# Side-chain swaps in a nanobody against phosphoribosyl-AMP cyclohydrolase

The surface covered by the nanobody was a patch of helix, strand and loop on phosphoribosyl-AMP cyclohydrolase from Actinomycetota. It was rich in aspartate and glutamate, interspersed with tyrosine, alanine and arginine.

Target sequence: MALDPELTAQLKRNDDGLFAAVAQERSTGQVLMVAWMDDAALERTLATRRATYYSRSRQEYWVKGETSGHTQYVHDARLDCDGDTILLVVDQVGAACHTGNHSCFDTPSLSFEIDDGQTREEQAQARPGAAGAASS

Starting binder sequence: EVQLVESGGGLVKPGGSLRLSCAASGFTVSDDQMAWFRQAPGKEREFVSKINRYGYTTYADSVKGRFTISRDNAKNSLYLQMNSLRAEDTAVYYCARYDFTPRSVTKIWGQGTLVTVSS

All structures, and the effects of all swaps, were inferred from computation rather than measured. Each step made one swap in the running best and was compared with it. Residues were numbered sequentially along each chain, not by an antibody scheme.

## 1. S104I

S104I was predicted to be binding-neutral. Ser104 in the binder's CDR3 lay against target Glu66, whereas isoleucine only grazed Glu66 and Thr67. Binder Arg103 gained a salt bridge to Glu66 while Thr101 lost its backbone hydrogen bond to target Arg44, possibly an even exchange. The starting design remained the running best.

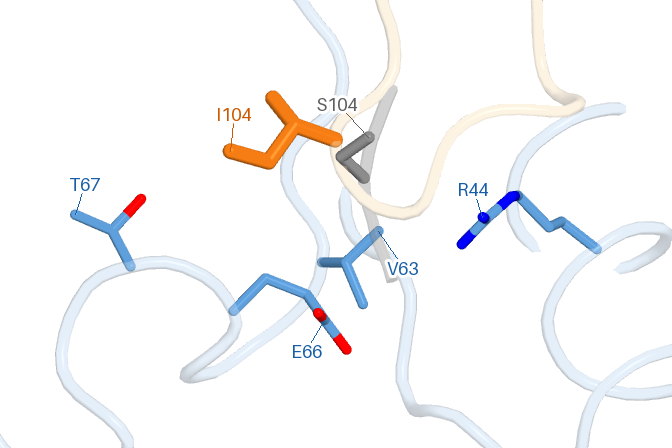
S104I, with the old side chain in gray, the new one in orange, and target Arg44, Val63, Glu66 and Thr67 in blue. Here and below, any dashes link polar atoms that lie close in one sampled model; some don't hold up in repeat predictions, and the text doesn't count them.

## 2. F100M

Predicted binding to the target, given F100M, dropped. The ring of CDR3 Phe100 had rested on target Ala40, Arg44 and Tyr61, and the methionine variant could not be placed reliably. A flexible chain may have filled that space less well than a flat ring. Phe100 was kept.

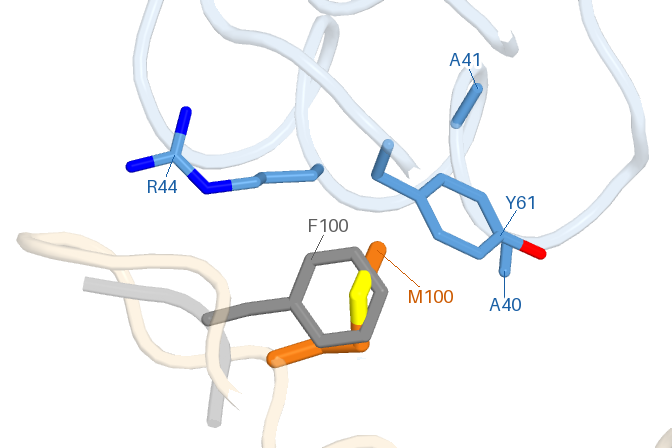
F100M beside target Ala40, Ala41, Arg44 and Tyr61.

## 3. K50Y

The K50Y variant lost predicted affinity. Lys50 in CDR2 had formed a salt bridge with target Asp38 and leaned on target Tyr54. No dependable pose emerged for the variant, but tyrosine may have been too bulky, and it removed this design's only charged partner for Asp38. The swap was dropped.

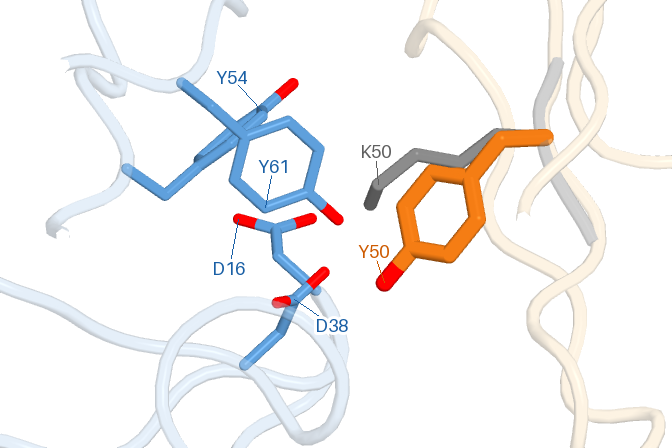
K50Y laid onto the earlier design's pose, with target Asp16, Asp38, Tyr54 and Tyr61.

## 4. R53H

R53H was a loss for modelled binding. CDR2 Arg53 had touched target Ala2 and formed a salt bridge with Glu43, on a target helix. Histidine, shorter and mostly uncharged, probably could not sustain that pairing, although the variant's placement was uncertain. Arg53 stayed.

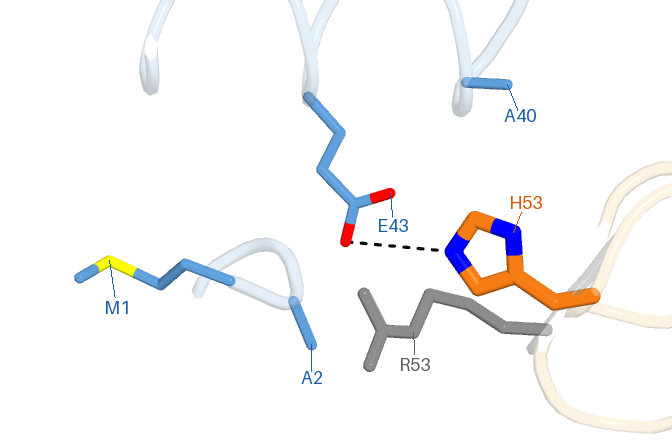
R53H near target Met1, Ala2, Ala40 and Glu43.

## 5. N52D

With N52D, computed binding fell. Asn52 in CDR2 had only brushed target Asp39, so lost contacts hardly explained the result, and the variant had no well-defined pose. Aspartate has nearly the same shape as asparagine, which pointed to charge repulsion from the acidic surface. The running best was unchanged.

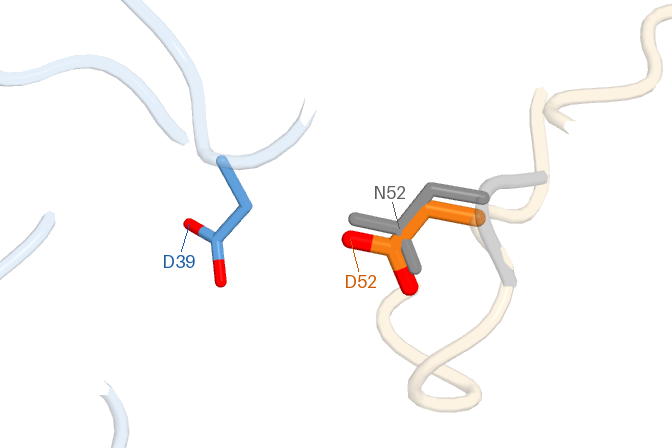
N52D next to target Asp39.

## 6. R53Y

The R53Y variant lost affinity in the prediction and was set aside. Tyrosine offered bulk and a hydroxyl group, but no charge to replace the salt bridge from binder Arg53 to target Glu43. Its own contacts could not be established. Together with the histidine result, this suggested that the position needed a long, positive side chain.

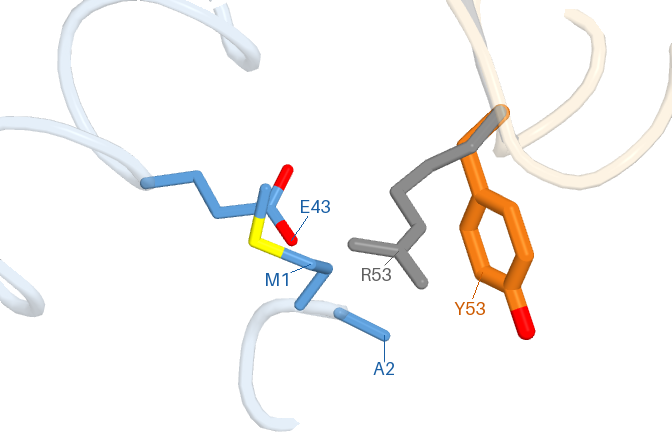
R53Y near target Met1, Ala2 and Glu43.

## 7. N52R

N52R was a predicted gain for binding. Where asparagine had scarcely reached the target, arginine formed a salt bridge with Asp38, hydrogen-bonded to the Asp16 backbone and lay against target Tyr54. Length and positive charge appeared to suit this acidic region.

Binder Lys50 gave up its own bridge to Asp38 and instead hydrogen-bonded to target Tyr54 and the Gln59 backbone. The binder's Tyr54 gained a hydrogen bond to target Asp39, while its Gln33 lost one to target Tyr61. This variant became the running best.

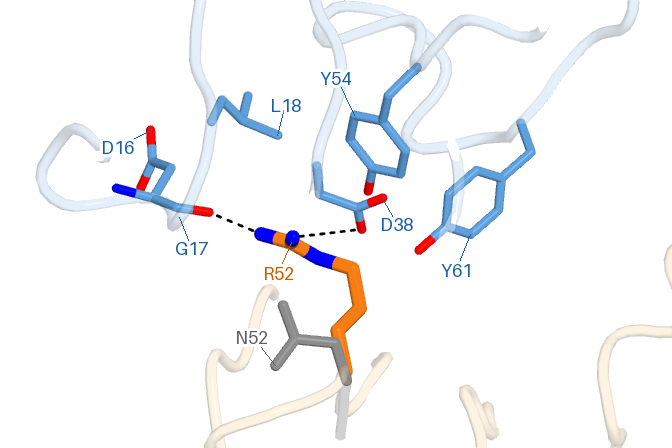
N52R, with the old binder laid onto the new pose, among target Asp16, Gly17, Leu18, Asp38, Tyr54 and Tyr61.

## 8. Y98R

Modelled binding, given Y98R, dropped sharply. CDR3 Tyr98 had hydrogen-bonded to target Glu60 and nestled against both Glu60 and Tyr61, whereas the arginine variant found no convincing position. Even beside a glutamate, positive charge seemed a poor substitute for the aromatic ring. Tyr98 was retained.

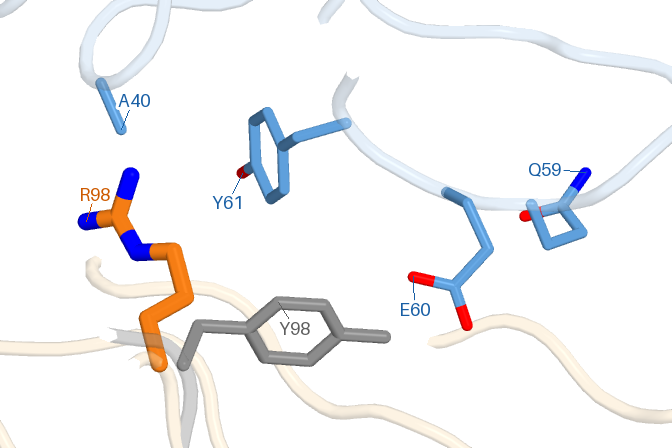
Y98R laid onto the earlier design's pose, with target Ala40, Gln59, Glu60 and Tyr61.

## 9. R52F

The R52F variant lost much of its predicted affinity, and its pose was unresolved. Phenylalanine could supply neither the salt bridge to target Asp38 nor the hydrogen bond to the Asp16 backbone. The benefit of binder Arg52 therefore probably came from polar contacts rather than size alone, and it was kept.

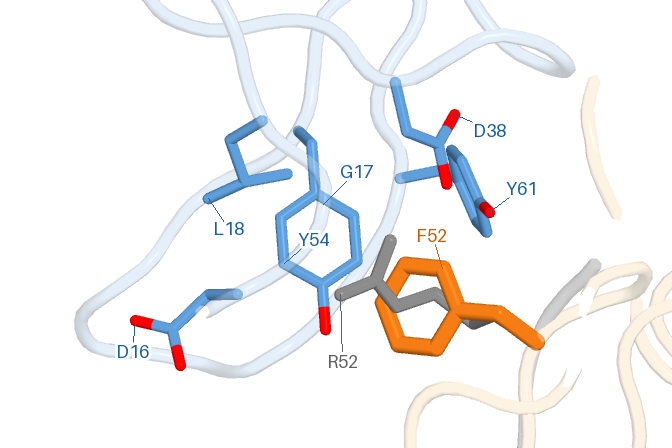
R52F laid onto the earlier design's pose, with target Asp16, Asp38, Tyr54 and Tyr61.

## 10. Y56L

Y56L was a large loss for computed binding. CDR2 Tyr56 had lain along the target loop at Asp15, Asp16 and Gly17. The variant gave no trustworthy structure, but branched, nonpolar leucine plausibly covered this polar loop less well than a flat ring. Tyr56 stayed.

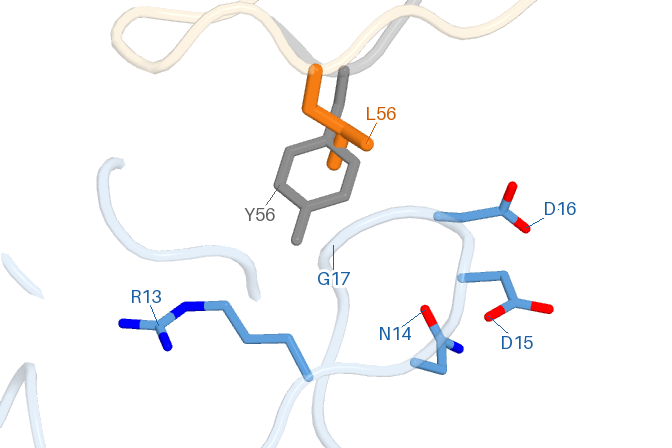
Y56L beside target Arg13, Asn14, Asp15, Asp16 and Gly17.

## 11. K50N

With K50N, predicted binding rose. Asparagine kept the hydrogen bond to target Tyr54 but not the one to the Gln59 backbone. Binder Tyr98 bonded to that backbone instead, leaving target Glu60. Binder Tyr56 also gained contact with target Arg13, and binder Thr58 lost a hydrogen bond to Gln59.

With Arg52 already pairing with target Asp38, a charge at binder position 50 was probably dispensable, and a compact polar residue may have fitted better. The swap was carried forward alongside N52R.

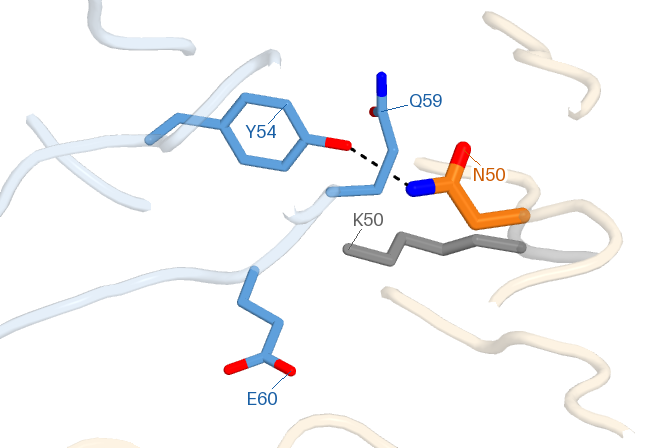
K50N near target Tyr54, Gln59 and Glu60.

## 12. Q33S

The Q33S variant gained modelled affinity. Gln33 in CDR1 had touched target Ala40 and Tyr61 without a hydrogen bond. Serine gave up Ala40 but stayed against Tyr61 and hydrogen-bonded to it, suggesting that the shorter side chain placed its polar group better. Q33S joined the running best.

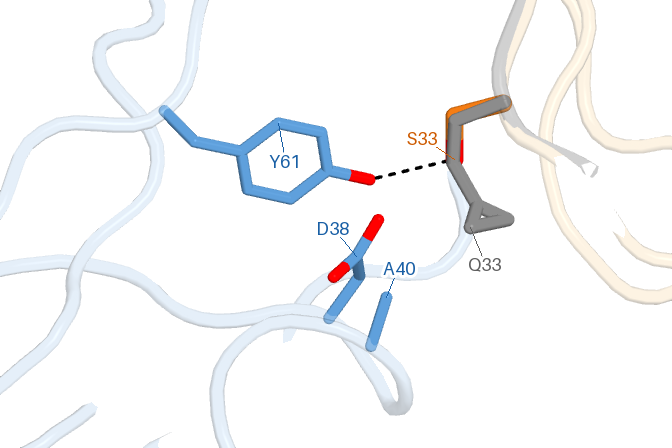
Q33S with target Asp38, Ala40 and Tyr61.

## 13. F100Q

F100Q was a heavy loss for predicted binding. Glutamine only skimmed target Arg44, where phenylalanine had fitted against Ala40, Arg44 and Tyr61. The backbone hydrogen bonds to Arg44 shifted from binder Thr101 and Pro102 to Asp99 and Ser104, and binder Ser33 lost its packing against Tyr61. As with methionine, the likely cause was removal of a ring that anchored CDR3. Phe100 was retained.

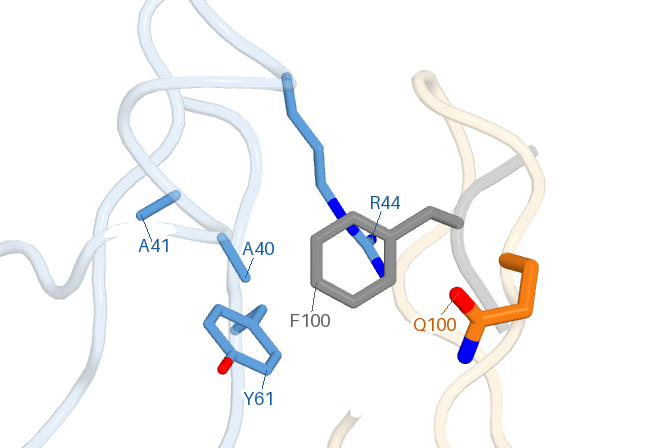
F100Q beside target Ala40, Ala41, Arg44 and Tyr61.

## 14. P102T

Computed binding, given P102T, stayed level. Both proline and threonine at this CDR3 position hydrogen-bonded to target Arg44 through the backbone, which may explain the tolerance. Binder Phe100 and Arg103 gained backbone bonds to Arg44 as Thr101 lost its own, and Arg103 paired with target Glu66. These changes brought no net advantage, so Pro102 remained.

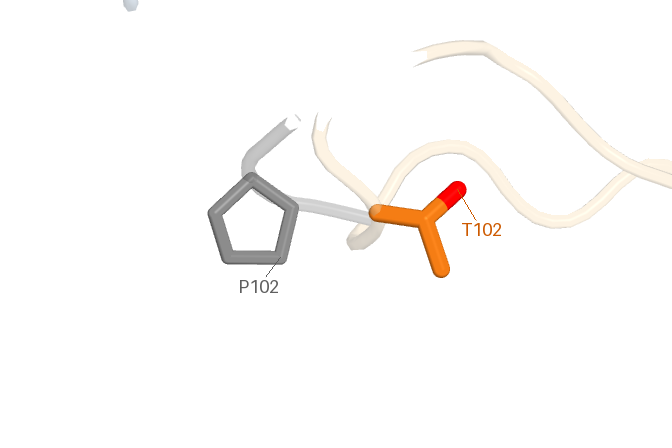
P102T, with the old binder laid onto the new pose and no target residue close enough to be drawn.

## 15. S104D

The S104D variant kept about the same predicted affinity. Binder Ser104 had by now only marginal contact with target Arg44, Val63 and Glu66. Aspartate sat against Glu66, and a new salt bridge from binder Arg103 to that glutamate may have offset the like charges. Given the similar result with isoleucine, the position appeared peripheral. The swap was not adopted.

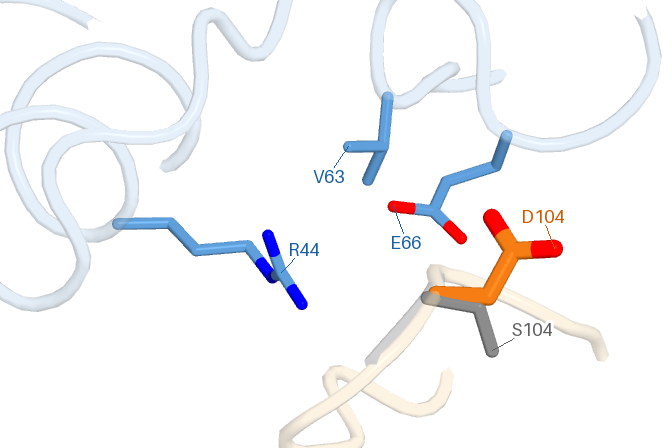
S104D near target Arg44, Val63 and Glu66.

## The best design and what the target favored

The best design overall carried Q33S, K50N and N52R. It was predicted to bind far better than the starting design, and its interface was modelled with confidence.

Final binder sequence: EVQLVESGGGLVKPGGSLRLSCAASGFTVSDDSMAWFRQAPGKEREFVSNIRRYGYTTYADSVKGRFTISRDNAKNSLYLQMNSLRAEDTAVYYCARYDFTPRSVTKIWGQGTLVTVSS

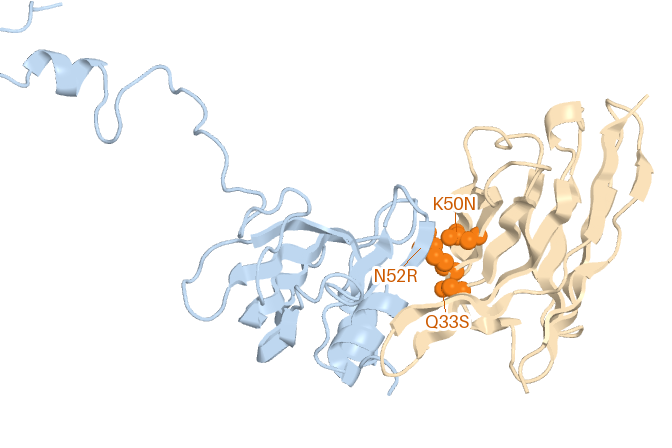
The whole final complex, with the target in pale blue, the binder in pale orange, and the side chains changed by Q33S, K50N and N52R as orange spheres.

The predictions favored long, positive side chains where CDR2 met the target's acidic residues: binder Arg52 against target Asp38 and the Asp16 backbone, and binder Arg53 against target Glu43. Small polar residues were preferred opposite the target's tyrosines, with binder Ser33 bonding to Tyr61 and, once Arg52 was present, binder Asn50 bonding to target Tyr54.

Aromatic rings appeared to carry much of the remaining interface. Binder Tyr56 covered the target loop from Arg13 to Gly17, Tyr98 met target Gln59 and Tyr61, and Phe100 sat against target Ala40, Arg44 and Tyr61. Binder positions 102 and 104 tolerated the swaps tried.

The predictions argued against replacing those rings with nonaromatic side chains, placing an acid or a nonpolar ring at binder position 52, giving up the charge at 53, or putting a bulky ring at 50, at least beside Asn52. Despite the acidic surface, they favored positive charge selectively, preferring it at 52 and 53 but an aromatic ring at 98.